Engineer: The target is a zinc-binding protein from Methanoplanus: MTGNYIVTCSGVSSTGKLTTQAVNVFMHRNPGIFDGHFQISKPGITKDKAFLNAGNLLVIDGCSECCALKKLSASGCRDYLHIIATDAGILKRGMEDPNYSEIELLVGEIRNCCRKNL

The starting minibinder is: QHLDSRPLERQRRQLAKLDAEREKYLDMIDAGVRPGEARRKLAALGKEYLKVFKQYFKDRAQYNRQKAALTGSSSAANNN

Predicted starting complex, target first:
């Protein structure tokens, strides 16, 4: 069985930081659903064997600029599931750190996505 | 070099305890059992959870870097 992976935006904005923190909390609470987490800025992500062979790929962008999705699409990447944090009602607040309620809200969106599609 | 996972194990147990308390307060709110108290406790828990989790993630990342250096392995993916 191939593994499942999450890719997050690596931006410095509040919603960019939020994607990483929410995934870290989600994966901590729900071991076994995803086998790993990539930040889109990591060198060589599109050539990584685990990434290329992923069974399910969940892409999480902080905002509608879709930085992670654009980089993956430019590489000719496979199909994926996609979440945009601001579509869930989370506001982009410059470069502020995410607060706990924003983290829990996005964790909930990841859980809902997994329940519908995994 | 030696790797010691005991601090991470303690932090994981602490986070698991906070998660169980979170579920308890959410259940109280859903059931209408002292929901105002449960909401106040949930807010305080949230602050503690974020504090503990930030330290845990930092310590875990350092542990994983030290482990990778000792084994010579590396990956583009972040390990949990």
């Amino acid at each position: 069985m191939t593994g499942n992976y999450i890719v997050t935006c690596s931006g410095v904005s509040s919603t960019g930081k939020l994607t990483t923190q929410a995934v870290n909390v989600f994966m901590h609470r729900n071991p076994g659903i995803f086998d790993g987490h990539f930040q889109i800025s990591k060198p060589g992500i599109t050539k990584d064997k685990a990434f290329l062979n992923a069974g399910n790929l969940l892409v999480i962008d902080g905002c509608s600029e879709c930085c992670a999705l654009k980089k993956l699409s430019a590489s000719g990447c496979r199909d994926y599931l996609h979440i945009i944090a601001t579509d869930a009602g989370i506001l982009k607040r410059g470069m502020e750190d995410p607060n706990y309620s924003e983290i829990e809200l996005l964790v909930g969106e990841i859980r809902n996505c997994c329940r519908k599609n995994l | 070099q030696h790797l010691d996972s005991r601090p991470l194990e303690r932090q994981r147990r602490q986070l698991a305890k906070l998660d169980a308390e979170r579920e308890k307060y959410l259940d109280m709110i859903d059931a209408g059992v002292r929901p105002g108290e449960a909401r106040r406790k949930l807010a305080a828990l949230g602050k503690e959870y974020l504090k503990v989790f930030k330290q845990y993630f930092k310590d875990r990342a350092q542990y994983n870097r030290q482990k990778a250096a000792l084994t010579g392995s590396s990956s583009a993916a972040n390990n949990n």

Analyst: All the structures and binding outcomes here are computed predictions rather than measurements.

Engineer: What does R to K at binder position 22 do?

Analyst: It is predicted to strengthen binding, and this mutant becomes the incumbent. On helix 1, lysine keeps arginine's salt bridge to target E104 and still lies near the like-charged target R29, but packs against target Y100 instead of E104. The binder also shifts, bringing its L45 onto target Y100, its L50 onto target I103 and its D19 near E104. The added hydrophobic contact may explain the gain.

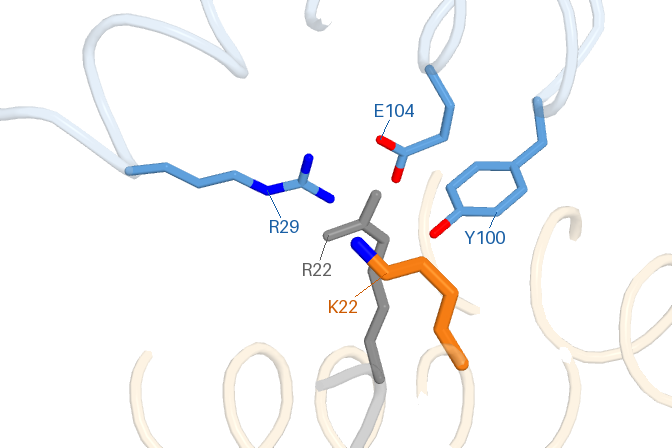
R to K at position 22, with the old side chain gray, the new one orange, and target R29, Y100 and E104 blue. Here and below, any dashes link polar atoms that lie close in one sampled model; the text follows the consensus of the predictions, so the two can differ.

Engineer: And L to Y at position 15?

Analyst: That is expected to reduce affinity sharply. In the incumbent, this helix 1 leucine only grazes target H28. The mutant has no reliable docked arrangement, so crowding by the larger ring is just a possibility.

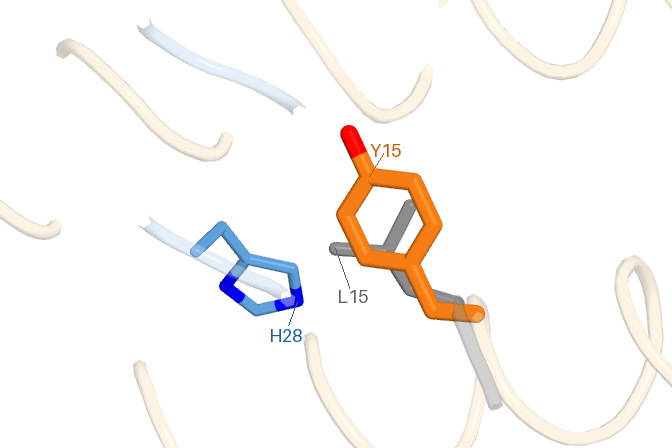
L to Y at position 15, overlaid on the earlier pose beside target H28.

Engineer: What about F to M at position 57?

Analyst: The swap is predicted to improve binding and is carried forward. Both side chains rest against target N24 from helix 2, so the contacts don't explain the gain. Flexible methionine may simply fit more comfortably.

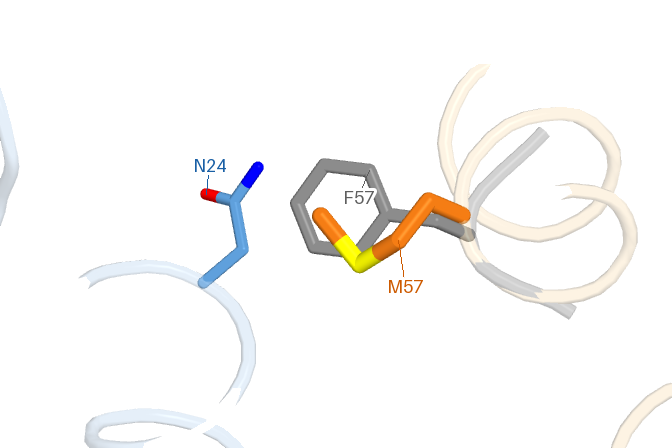
F to M at position 57, with target N24.

Engineer: Suppose we combine G to M at position 46 with M to D at position 57?

Analyst: Together they are predicted to impair binding severely, leaving no dependable pose. In the incumbent, G46 on helix 2 brushes target Y100, and M57 lies against target N24. Either added bulk at 46 or a short, charged side chain at 57 could be responsible.

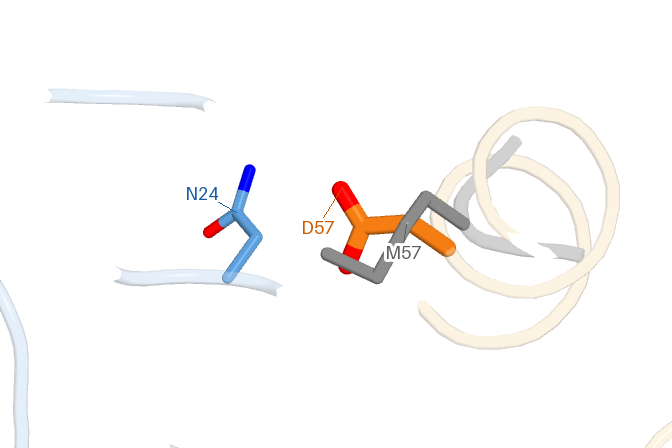
M to D at position 57, overlaid on the earlier pose beside target N24.

Engineer: How does F to W at position 53 fare?

Analyst: It is predicted to weaken binding greatly. F53, on helix 2, nestles against target N24, V25 and H28, whereas the mutant cannot be placed with confidence. The double ring may be too large for that spot.

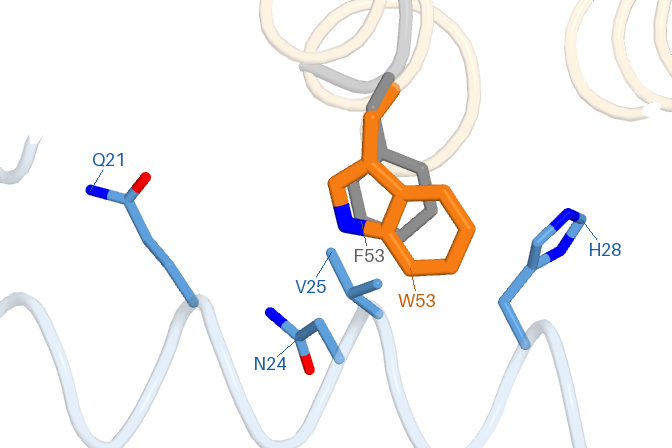
F to W at position 53, overlaid on the earlier pose with target Q21, N24, V25 and H28.

Engineer: Then F to Y at position 53, with M to E at position 57?

Analyst: This pair is expected to reduce affinity steeply, and no convincing complex emerges. Both swaps add polarity where the incumbent presses nonpolar side chains around target N24. Burying a hydroxyl or a charge could be costly, but their effects can't be separated.

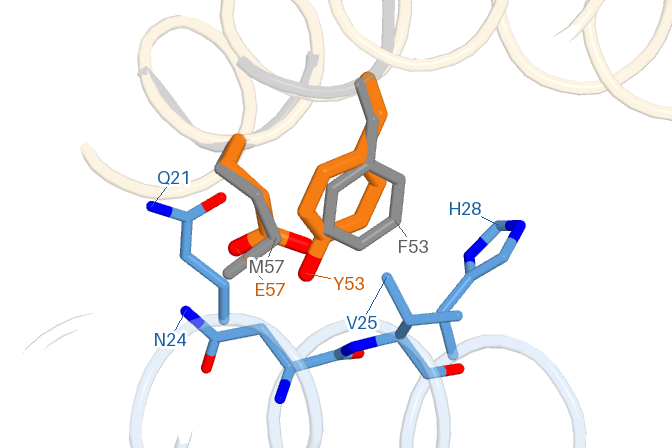
F to Y at position 53 and M to E at position 57, overlaid on the earlier pose with target Q21, N24, V25 and H28.

Engineer: What of L to K at position 15, plus F to L at position 53?

Analyst: The combination is predicted to impair binding badly, with the binder's placement uncertain. It puts a charge near target H28 and removes the ring lying against target N24, V25 and H28. This mutant alone can't apportion the blame.

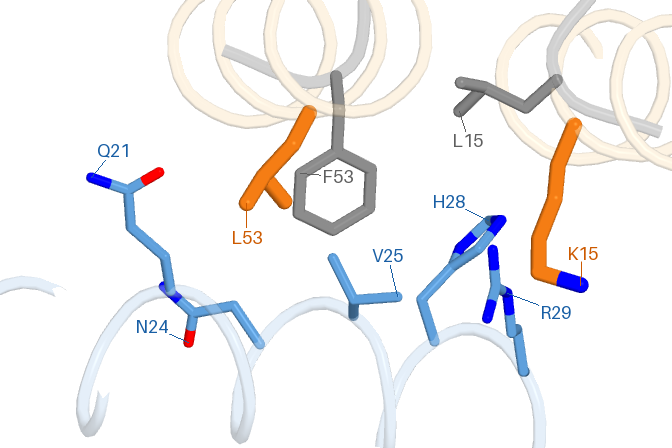
F to L at position 53 and L to K at position 15, overlaid on the earlier pose with target Q21, N24, V25, H28 and R29.

Engineer: And F to L at position 53 by itself?

Analyst: Even alone, it is predicted to weaken binding greatly. Leucine still reaches target N24, V25 and H28, while binder L42 replaces L45 against target Y100. Since smaller and larger replacements both do poorly, phenylalanine's particular size and flat shape probably matter.

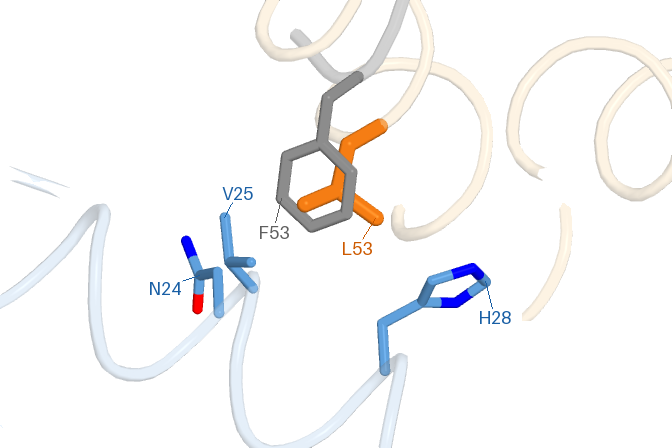
F to L at position 53, with target N24, V25 and H28.

Engineer: What happens with K to R at position 22?

Analyst: The reversal is expected to reduce affinity, so lysine stays. Both residues form a salt bridge with target E104 and sit near target R29, and arginine adds packing against E104. Those contacts don't explain the loss, but it agrees with the earlier preference for lysine.

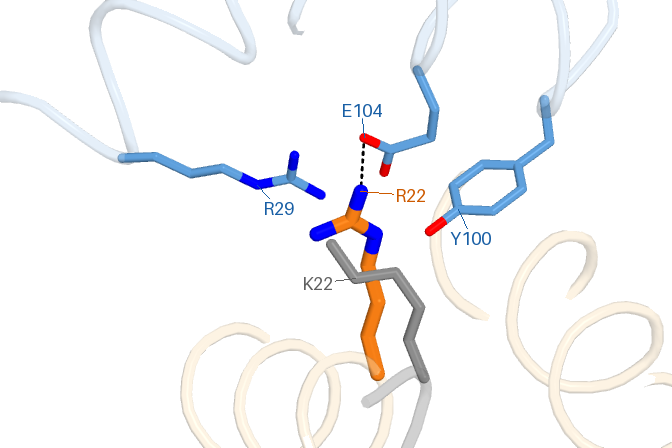
K to R at position 22, with target R29, Y100 and E104.

Engineer: How about Y to F at position 49, together with N to I at position 80?

Analyst: The pair is expected to enhance affinity, and both swaps join the incumbent. On helix 2, F49 keeps tyrosine's packing against target V25 and Y100 while shedding the hydroxyl. In the terminal loop, N80 has no lasting partner, whereas I80 settles against target M27 and G36. Either a less polar ring or a new hydrophobic anchor could help, and neither is tested alone.

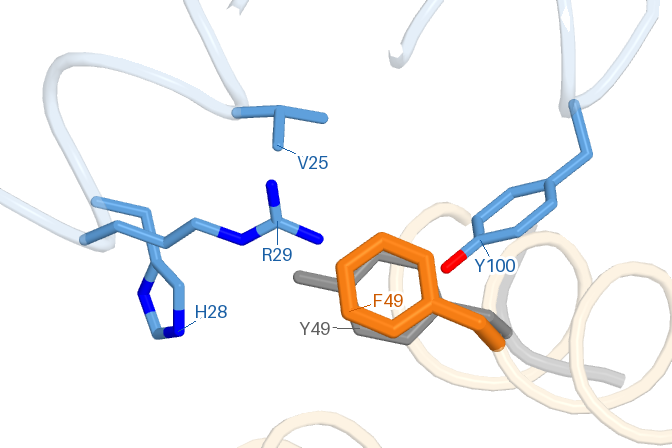
Y to F at position 49, with target V25, H28, R29 and Y100.

Engineer: And K to R at position 51?

Analyst: Predicted binding is essentially unchanged, so the incumbent keeps lysine. The swap preserves the charge at this helix 2 position, and neither side chain consistently meets the target.

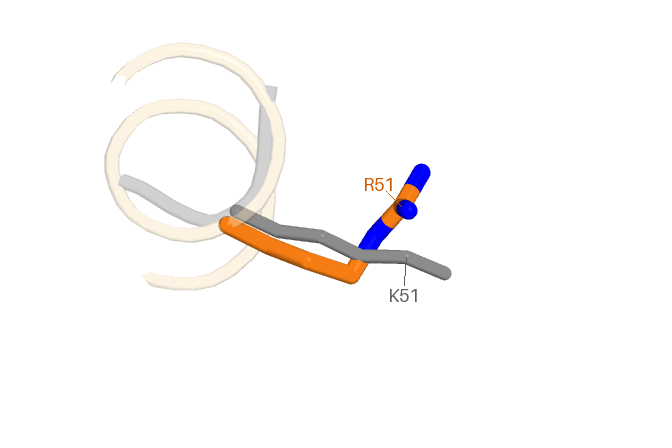
K to R at position 51, with no target residue close enough to draw.

Engineer: What does D to Y at position 19 do?

Analyst: It is predicted to impair binding severely. D19, on helix 1, forms a salt bridge with target R29, despite lying near the like-charged target E104. The mutant has no trustworthy pose, plausibly because a bulky neutral ring cannot replace that charge pairing.

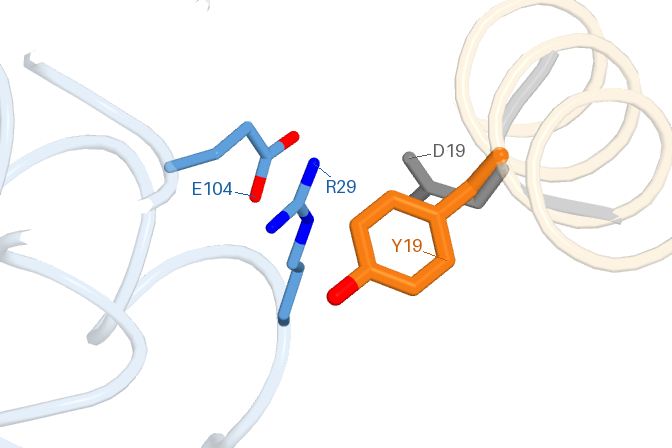
D to Y at position 19, overlaid on the earlier pose with target R29 and E104.

Engineer: And K to Y at position 22?

Analyst: That swap is expected to reduce affinity sharply. Tyrosine leans against target Y100 and removes the positive charge near target R29, but gives up the salt bridge to target E104. That bridge, which lysine and arginine both make, seems to be worth more.

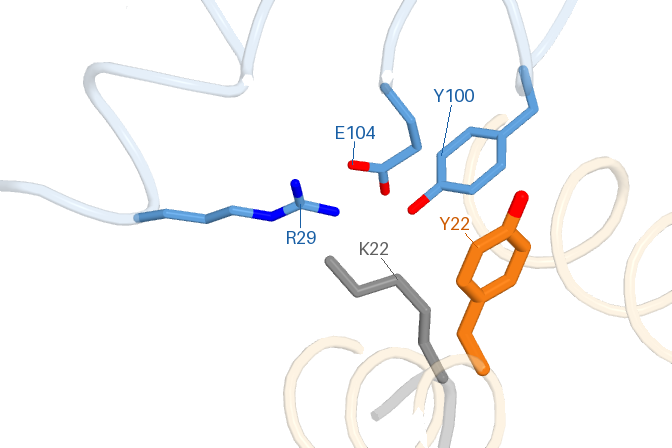
K to Y at position 22, with target R29, Y100 and E104.

Engineer: How does L to Y at position 50 turn out?

Analyst: It is predicted to weaken binding greatly. From helix 2, leucine contacts target Y100 and I103. Tyrosine keeps I103 but trades Y100 for packing and a hydrogen bond with target Q21. Elsewhere, binder Y56 loses target H28, and binder D19 is no longer near target E104. The lost packing apparently outweighs the new bond and any eased repulsion.

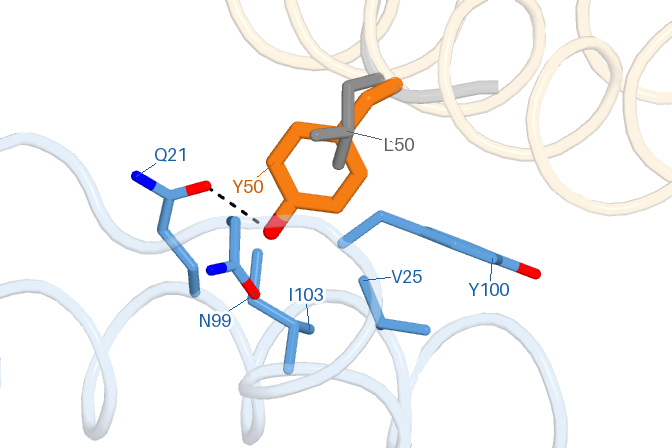
L to Y at position 50, with target Q21, V25, N99, Y100 and I103.

Engineer: What about G to W at position 46?

Analyst: This is predicted to impair binding badly, and the mutant finds no clear placement. Glycine only skims target Y100, but it may sit where there is little room for a side chain.

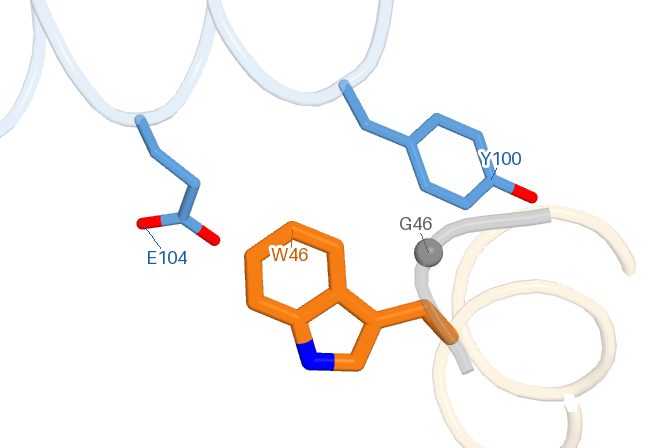
G to W at position 46, overlaid on the earlier pose with target Y100 and E104.

Engineer: And A to Q at position 77?

Analyst: Affinity is expected to stay about the same, and the swap isn't kept. This loop alanine lightly touches target D35 and G36, while glutamine has no persistent contact, suggesting that those touches contribute little.

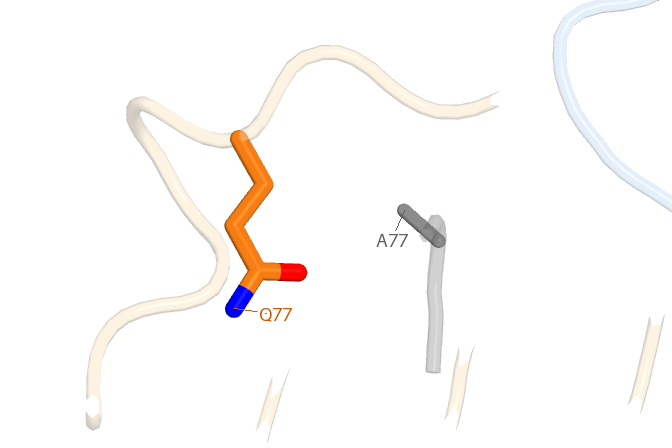
A to Q at position 77, with the old binder overlaid on the new pose and no target residue close enough to draw.

Engineer: What does G to L at position 46 do?

Analyst: It is expected to reduce affinity steeply. In place of glycine's glancing contact with target Y100, there is no reliable pose at all. That matches tryptophan and the double mutant containing methionine, suggesting that bulk here obstructs the helix's approach.

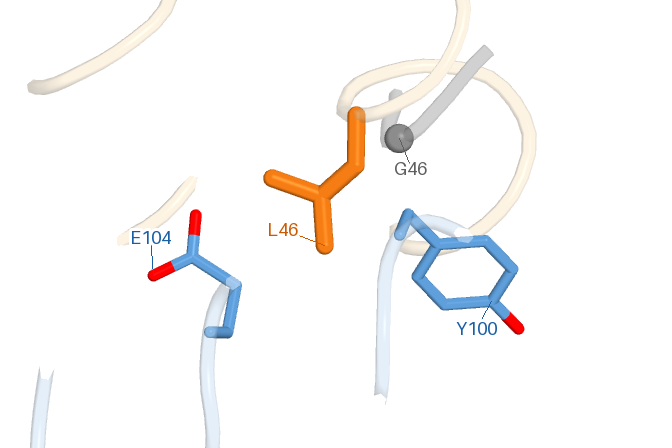
G to L at position 46, overlaid on the earlier pose with target Y100 and E104.

Engineer: Which design comes out best overall?

Analyst: The one with R to K at position 22, Y to F at position 49, F to M at position 57 and N to I at position 80. Together these are predicted to strengthen binding greatly over the start, with a confidently modelled interface.

Its sequence is: QHLDSRPLERQRRQLAKLDAEKEKYLDMIDAGVRPGEARRKLAALGKEFLKVFKQYMKDRAQYNRQKAALTGSSSAANNI

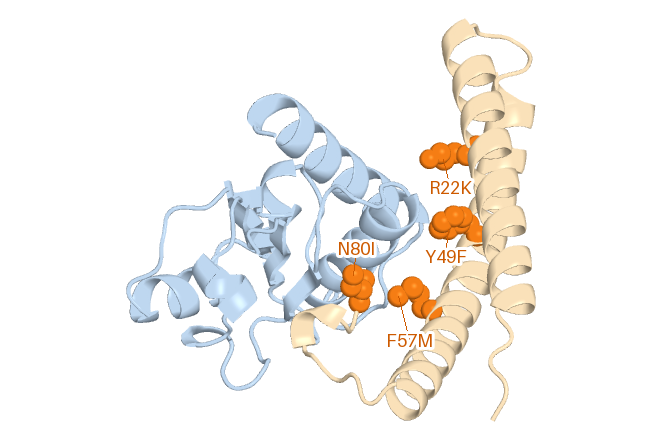
The whole final complex, with the target pale blue, the binder pale orange and the side chains that differ from the start as orange spheres.

Engineer: So what does this target want from a binder?

Analyst: The predictions favor a closely fitted, largely hydrophobic face on helix 2. Binder L45, F49 and L50 gather around target Y100, with F49 also reaching target V25 and L50 reaching target I103. Position 53 favors phenylalanine against target N24, V25 and H28, flanked by binder Y56 on H28 and a flexible methionine at 57 on N24.

On helix 1, they favor complementary charges: aspartate at 19 for target R29, and lysine over arginine at 22 for target E104. A nonpolar I80 extends the interface to target M27 and G36, though its predicted benefit can't be separated from that of F49.

They argue against bulk at binder position 46, tyrosine at 15, 19, 22 or 50, and replacing F53. Acidic residues at 57 are also suspect, although they appear only alongside other swaps.